# Side-chain replacements in a nanobody against a Brevibacillus DUF4258 domain-containing protein

The target, a DUF4258 domain-containing protein from Brevibacillus: MQLLIMKHVRERMAERCITHDDVVTTIQNGHVVEAKEGRSVYTHGIIRVVATVHNNEMIVVFTVTYVSSYNRKAEALVMKLKITITEAYKILRNQDEETPP

The starting nanobody binder, numbered sequentially rather than by an antibody scheme: QVQLQESGGGLVQAGGSLRLSCAASGSTIKDDLLTWYRQAPGKQREWVATMDDEGEKYYASSVEGRFTLSRDNAKNTVYLQMNSLKPEDTAVYYCNLEADDEAYWGQGTQVTVSS

Structure prediction before any mutation:
């Protein structure tokens, strides 16, 4: 099974501190809901992935986002600390690693 | 408005070749995901090949080595070169363009491979 993540999706992932492993984990372990045009929405923890599976040979990832509540936390940090959104996500992701669920 | 037009289908003997074209208007093809699907009568639509937004090319195992994608950016067109055609390649071939939240489809072009 090959994973294709489009360039613009990878760039947005980097800006939001979302890793390739986050995407793999979400697809492997997430809740799945079928959507339009053969797409599926995978949700695992804070991460949501929209993807299509081709012939059980390849997965094409169209969108990778955080859930809304996580985005709001990042935006609050931007406002509070006067930092970039990337820096805010980096802080949140580091906190998640230091205080596992 | 994005529109896609497939062309290049037809009747060919097994072992022959055809080149399909997918010309786009209303969008720049190189910035999006362009995919060829095919559908034979009584079967589900199946993935054939994809060119991504970096120009990387991906093929279904059933066509790899026989089919080749290429792109002409000046004409905003992607081509599917189909060599060593087999009767099982007989289908209507559709191009599909996927941008962010939208997917666009052509009307399809018939490919018939006779033995």
């Amino acid at each position: 099974m090959q994973l294709l993540i489009m360039k613009h999706v990878r760039e947005r992932m980097a800006e939001r501190c979302i890793t390739h492993d986050d995407v793999v984990t979400t697809i492997q372990n997430g809740h799945v809901v079928e959507a339009k045009e053969g797409r599926s929405v995978y949700t695992h923890g804070i991460i949501r992935v929209v993807a299509t599976v081709h012939n059980n040979e390849m997965i094409v990832v169209f969108t990778v986002t955080y859930v809304s509540s996580y985005n709001r936390k990042a935006e609050a940090l931007v406002m509070k600390l006067k930092i970039t959104i990337t820096e805010a996500y980096k802080i949140l992701r580091n906190q998640d690693e230091e205080t596992p669920p | 408005q994005v529109q896609l037009q497939e062309s290049g289908g037809g009747l060919v003997q097994a072992g022959g070749s055809l080149r399909l074209s997918c010309a786009a208007s209303g969008s720049t093809i190189k910035d999006d995901l362009l995919t060829w699907y095919r559908q034979a009568p009584g079967k589900q639509r199946e993935w054939v090949a994809t060119m991504d937004d970096e120009g990387e090319k991906y093929y279904a195992s059933s066509v790899e080595g026989r089919f080749t994608l290429s792109r002409d950016n000046a004409k905003n067109t992607v081509y599917l070169q189909m060599n060593s055609l087999k009767p099982e390649d007989t289908a209507v071939y559709y191009c599909n363009l996927e941008a962010d939240d939208e997917a666009y489809w052509g009307q399809g072009t018939q490919v018939t491979v006779s033995s």

Every structure and outcome here comes from computational prediction, with nothing measured in an assay.

Trial 1. The binder takes T50N and D52F in CDR2 and scores below the starting design. Beforehand, T50 only grazes target H54 and M58, while D52 rests against target L4. Phenylalanine might seem a natural partner for leucine, but it may be too bulky here. The variant has no reliable placement on the target, and neither replacement can be blamed alone.

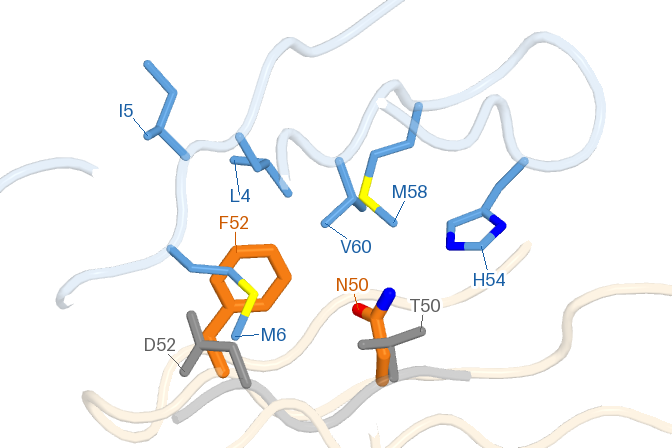
T50N and D52F, with old side chains in gray, new ones in orange, and target residues including L4, H54 and M58 in blue. The close-ups each come from a single predicted structure, whose polar contacts are dashed; the text goes by what most predictions agree on, which may be fewer bonds.

Trial 2. With Y58L in CDR2 and E102Q in CDR3, the modelled interface deteriorates. Binder Y58 lies against target L4 and M58, both strand residues, whereas E102 hardly reaches target R39. Losing the broad aromatic ring is therefore the likelier cause, although the variant's position is too uncertain to show new contacts.

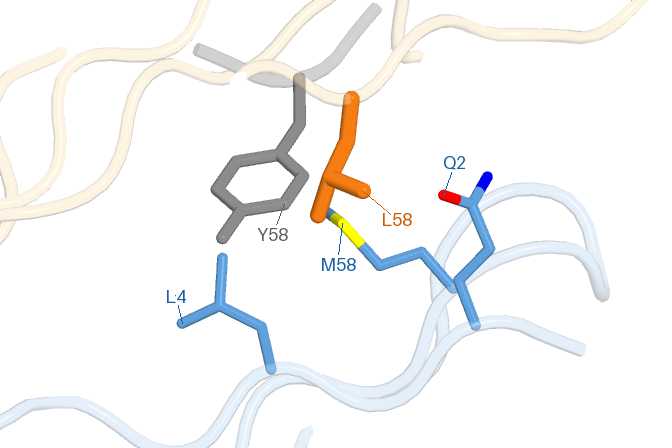
Y58L beside target Q2, L4 and M58.

Trial 3. Combining L33Y in CDR1 with E54D in CDR2 ranks worse. Binder L33 meets the hydrophobic target residues M6 and F62, and E54 touches target K7 while forming a salt bridge with target R10. Tyrosine may crowd the first site, or the shorter aspartate may reach the arginine poorly. No dependable arrangement emerges to separate these explanations.

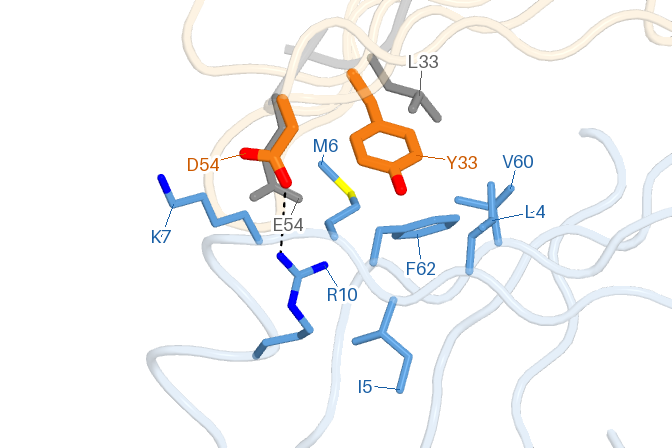
L33Y and E54D with target M6, K7, R10 and F62.

Trial 4. L33R alone scores far below the starting design. The leucine that sits against target M6 and F62 gives way to a long, charged side chain, and the binder can no longer be placed with confidence. This nonpolar patch probably offers little to compensate for drawing a charge out of water.

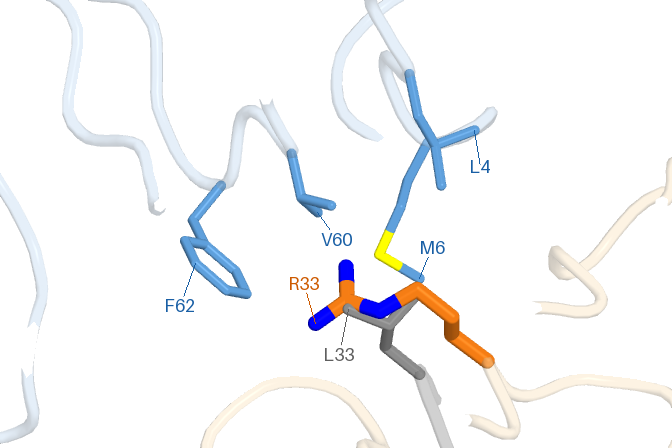
L33R near target L4, M6, V60 and F62.

Trial 5. Two CDR3 replacements, D100Y and D101W, leave the ranking about level and are not kept. The original D100 and D101 make backbone hydrogen bonds to target R39 and K36, respectively. Afterwards Y100 leans on target H8, and W101 finds no lasting partner. The new packing may roughly offset the lost bonds.

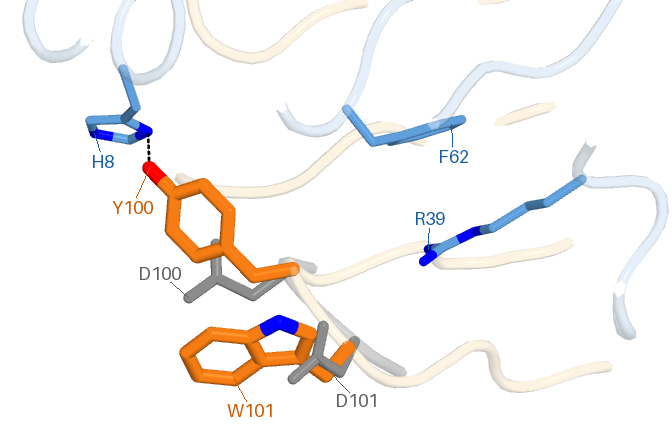
D100Y and D101W with target H8, R39 and F62.

Trial 6. E98Y in CDR3 improves the modelled interface and is carried forward into the best design so far. The glutamate touches target F62 and forms a salt bridge with target R39; the tyrosine keeps only the F62 contact. An aromatic ring plausibly suits that phenylalanine well enough to outweigh the salt bridge, since exposed charge pairs must compete with water.

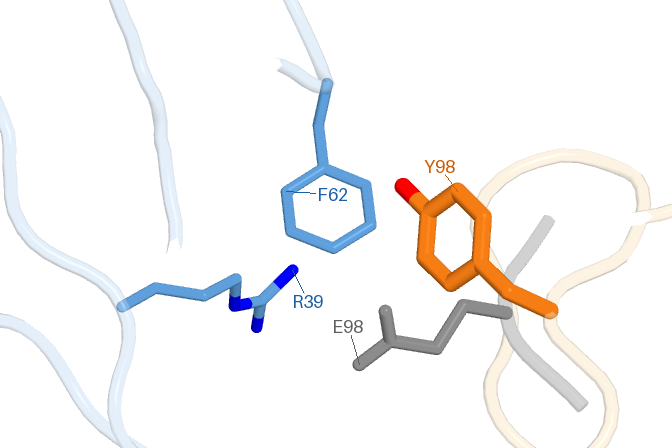
E98Y beside target R39 and F62.

Trial 7. D53Y in CDR2, together with Y98H, ranks far worse than the best design so far. Binder D53 nestles against target M6 and K7 and hydrogen-bonds to the K7 backbone and to target H8, a compact arrangement that tyrosine would probably struggle to reproduce. Histidine also offers target F62 a smaller, more polar ring. Either could matter, and the variant has no trustworthy placement.

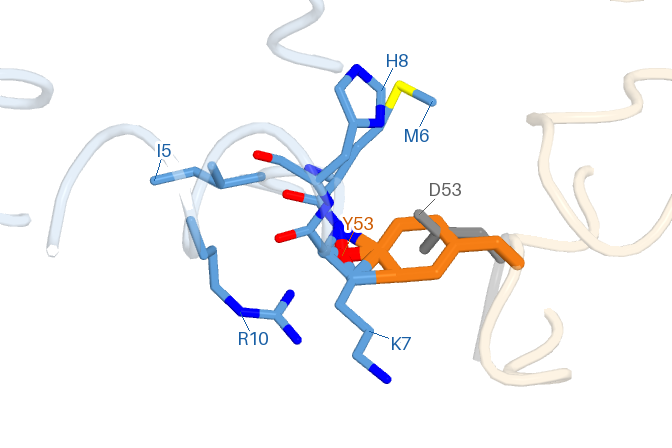
D53Y among target M6, K7, H8 and R10.

Trial 8. The pair Y59K, in CDR2, and Y98M scores below the best design so far. Binder position 59 skims target E57 before and after, and methionine touches target F62 just as tyrosine does. The unchanged partners do not explain the decline, although a preference for tyrosine's ring at 98 would fit it.

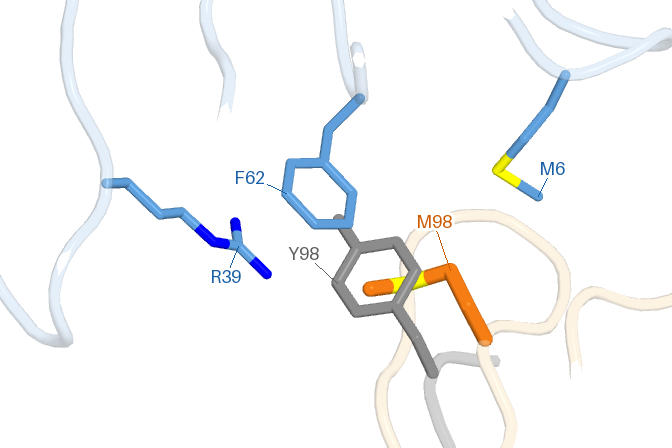
Y98M with target M6, R39 and F62.

Trial 9. Under L33G and D53S, the modelled interface deteriorates sharply. Glycine removes the side chain that meets target M6 and can loosen the loop. Serine is shorter than aspartate and uncharged, so it may not sustain the hydrogen bonds to target K7 and H8. With two contact sites altered and no credible complex predicted, their shares remain unknown.

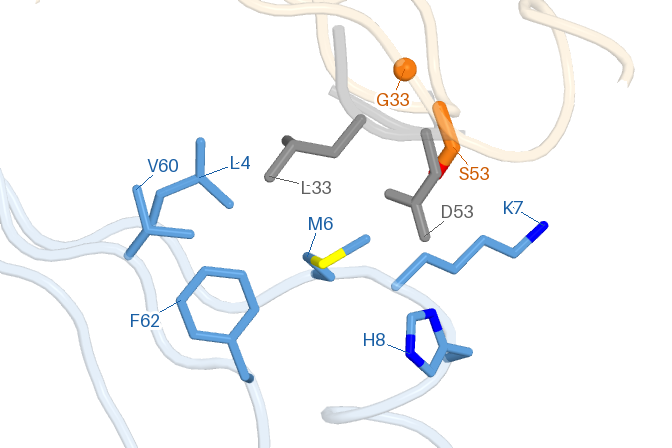
L33G and D53S, laid onto the earlier design's pose, with target M6, K7, H8 and F62.

Trial 10. Y58T, made by itself, ranks far worse. Tyrosine spans target L4 and M58, whereas the threonine variant settles into no convincing position. A short, branched side chain presumably cannot cover the same hydrophobic surface. This isolates position 58 and strengthens the suspicion that leucine there contributes to the decline in trial 2.

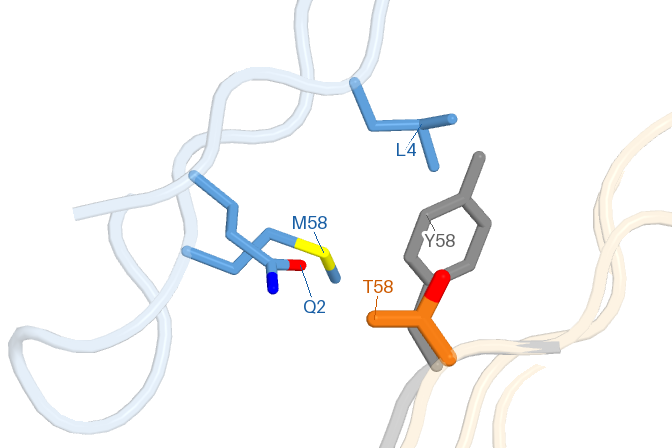
Y58T near target Q2, L4 and M58.

Trial 11. The neighbouring replacements D52N and D53L score far below the best design so far. Asparagine preserves the approximate shape of the residue facing target L4, but leucine's side chain cannot form the hydrogen bonds that D53 makes to target K7 and H8. The new contacts are uncertain. Trials 7, 9 and 11 all suggest that D53 matters, though each also changes something else.

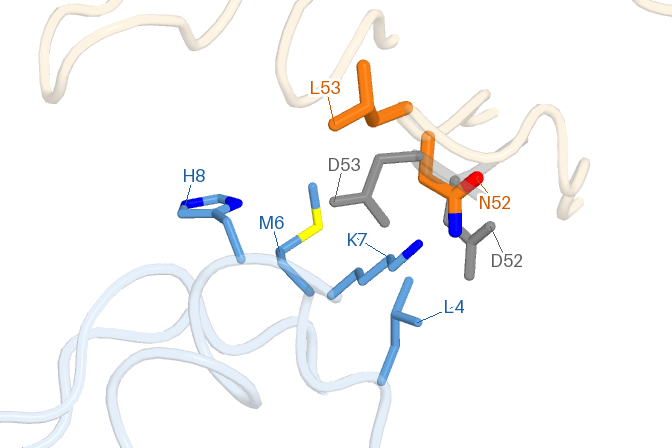
D52N and D53L with target L4, M6, K7 and H8.

Trial 12. K30E in CDR1 and A103G in CDR3 make no appreciable difference and are left behind. Binder position 30 has no stable target contact with either charge. A103 brushes target E37, and G103 brushes target R39 instead. Both positions seem too peripheral for these replacements to count.

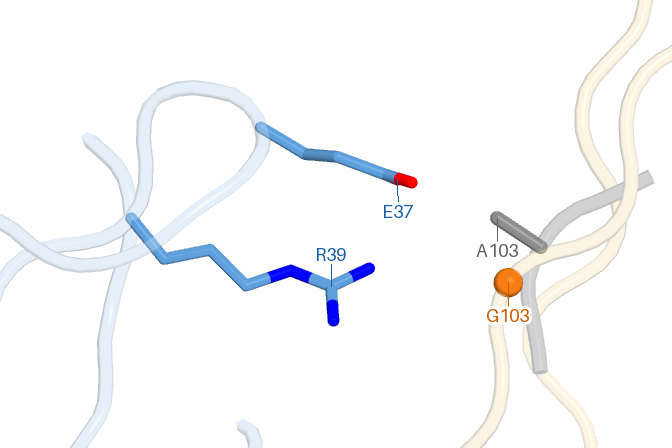
A103G near target E37 and R39.

Trial 13. With I29L in CDR1, the ranking holds steady, so isoleucine stays. Neither side chain consistently reaches the target. Moving the branch point of a hydrophobic residue away from the contact surface would be expected to matter little unless it reshaped the loop.

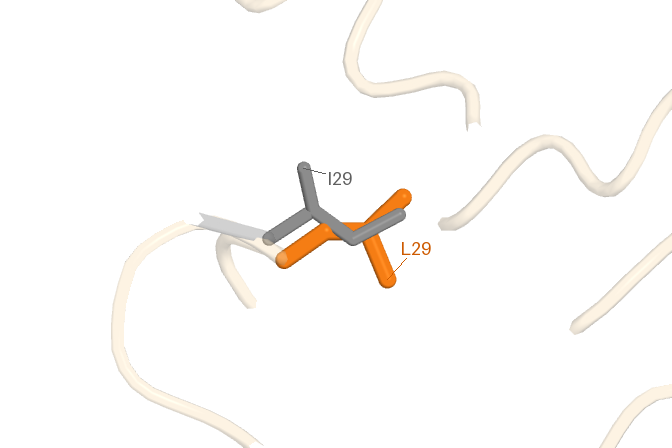
I29L, with no target residue close enough to draw.

Trial 14. T50S with Y58W scores about the same as the best design so far and is not adopted. Serine loses threonine's faint contact with target L4 and M58. Tryptophan retains tyrosine's contacts with those residues and extends to target Q2 and L3, while binder Y98 gains a hydrogen bond to target R39. A larger ring appears acceptable at 58, but the added contacts bring no net advantage.

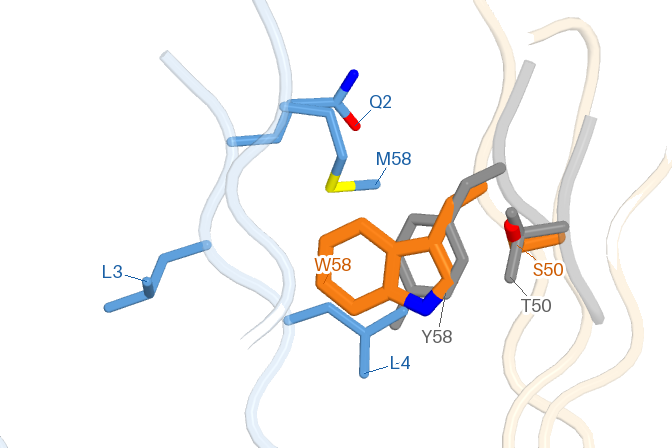
T50S and Y58W with target Q2, L3, L4 and M58.

Trial 15. D52S and K57L, both in CDR2, rank better and join E98Y in the best design so far. Serine maintains the contact with target L4, and position 57 has no steady partner before or after. Elsewhere, binder L33 picks up target F62 and binder Y98 picks up target M6, while binder D53 stops packing against target K7. A small, neutral residue beside L4 may let the hydrophobic surfaces settle together, but K57L could also contribute.

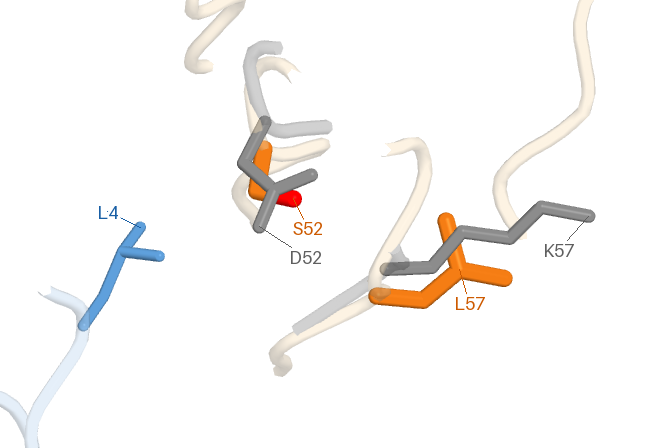
D52S and K57L with target L4.

Trial 16. When Y98D is paired with A103Y, the modelled interface deteriorates. Aspartate restores a salt bridge to target R39 and still touches target F62, but loses tyrosine's contact with target M6. Binder position 103, previously free, now rests on target E37. As in trial 6, covering the hydrophobic patch seems more valuable than pairing charges, although A103Y may share responsibility.

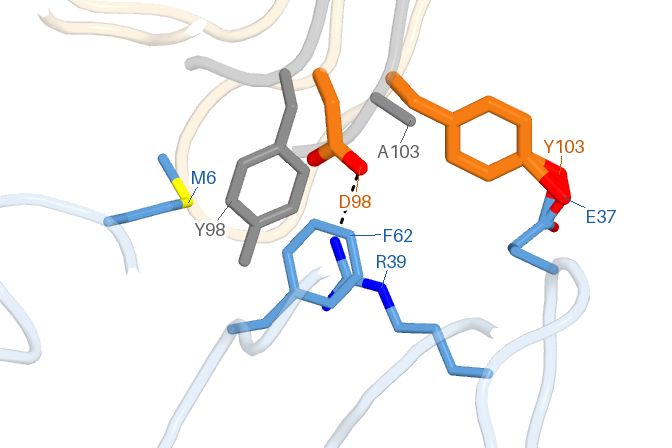
Y98D and A103Y beside target M6, E37, R39 and F62.

Trial 17. Y58F and A103G leave the modelled interface essentially unchanged, and the pair is not retained. Phenylalanine covers target Q2, L4 and M58, as tyrosine does in this background, and neither residue at 103 holds a target contact. The ring at 58 appears to do the work, with little need for its hydroxyl.

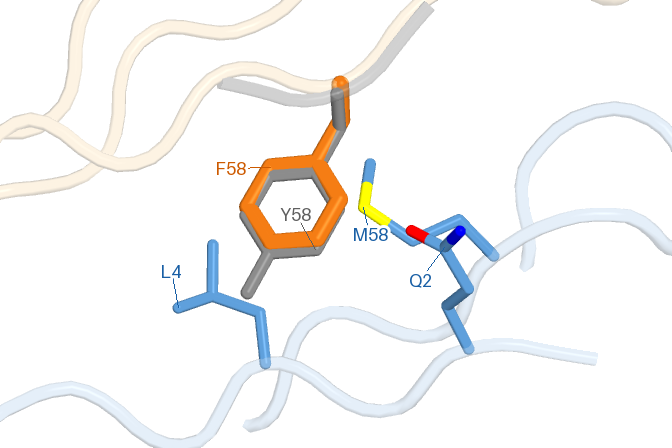
Y58F against target Q2, L4 and M58.

Trial 18. S52Y scores below the best design so far. Serine touches only target L4; tyrosine adds target M6 and K7 and hydrogen-bonds to the K7 backbone. Binder L33 also gains target L4 and V60. However, binder D53 loses its M6 contact and its own bond to that backbone, and binder E54 loses its K7 contact. The large ring seems to displace neighbours whose interactions are worth more than its own.

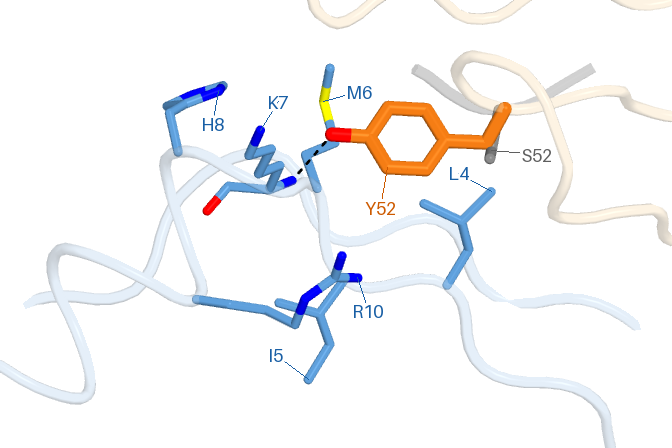
S52Y among target L4, M6, K7, H8 and R10.

Trial 19. D32K in CDR1, combined with Y58F, ranks better, and both replacements are kept. F58 preserves the contacts with target Q2, L4 and M58, while position 32 has no persistent target partner in either form, so the contacts do not explain the gain. The level result of trial 17 points tentatively to the charge reversal, perhaps through loop shape or longer-range electrostatics, but D32K is not tested alone.

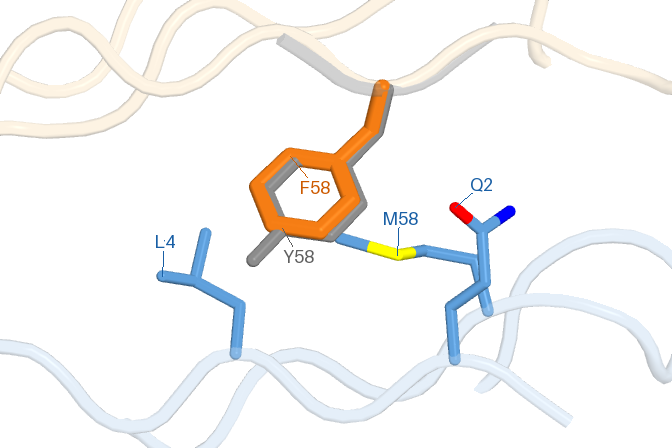
Y58F with target Q2, L4 and M58.

The best design overall carries D32K, D52S, K57L, Y58F and E98Y. It ranks far better than the start, and its interface is predicted with moderate confidence.

Its sequence is: QVQLQESGGGLVQAGGSLRLSCAASGSTIKDKLLTWYRQAPGKQREWVATMSDEGELFYASSVEGRFTLSRDNAKNTVYLQMNSLKPEDTAVYYCNLYADDEAYWGQGTQVTVSS

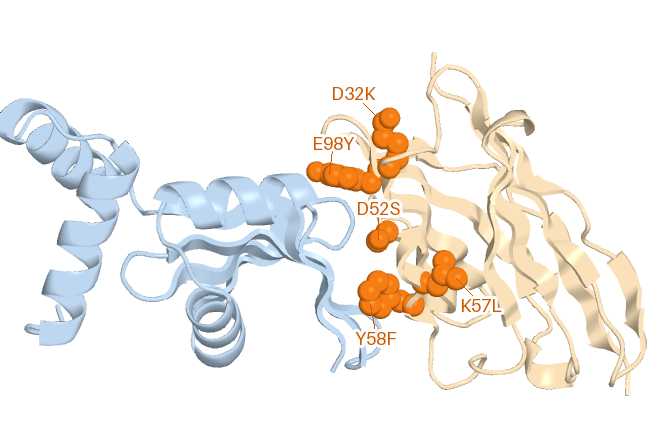
The whole final complex, with the target in pale blue, the binder in pale orange and side chains that differ from the start as orange spheres.

The predictions favor a binder that covers this target's hydrophobic strand surface and the adjoining M6. Binder position 58 calls for an aromatic ring over target L4 and M58, with phenylalanine, tyrosine and tryptophan all accommodated. Tyrosine at binder 98 suits target M6 and F62, and leucine is the preferred residue among those tried at binder 33, also beside F62. Next to target L4, binder 52 does best with a small side chain such as serine.

The predictions also favor keeping the binder's acidic pair: D53 bonds to the backbone of target K7, and E54 pairs with target R10, although the evidence for both comes from combined replacements. The binder framework supplies further contacts that no trial tests: Y37 on target H54, W47 across target H54, N55, E57 and M58, and hydrogen bonds from S61 and W105 to target E57 and E37, respectively.

The modelled outcomes argue against arginine at binder 33, a small or non-aromatic residue at 58, bulk at 52, removing D53, and giving up the tyrosine at 98 for a salt bridge. An added contact is best judged together with whatever it displaces.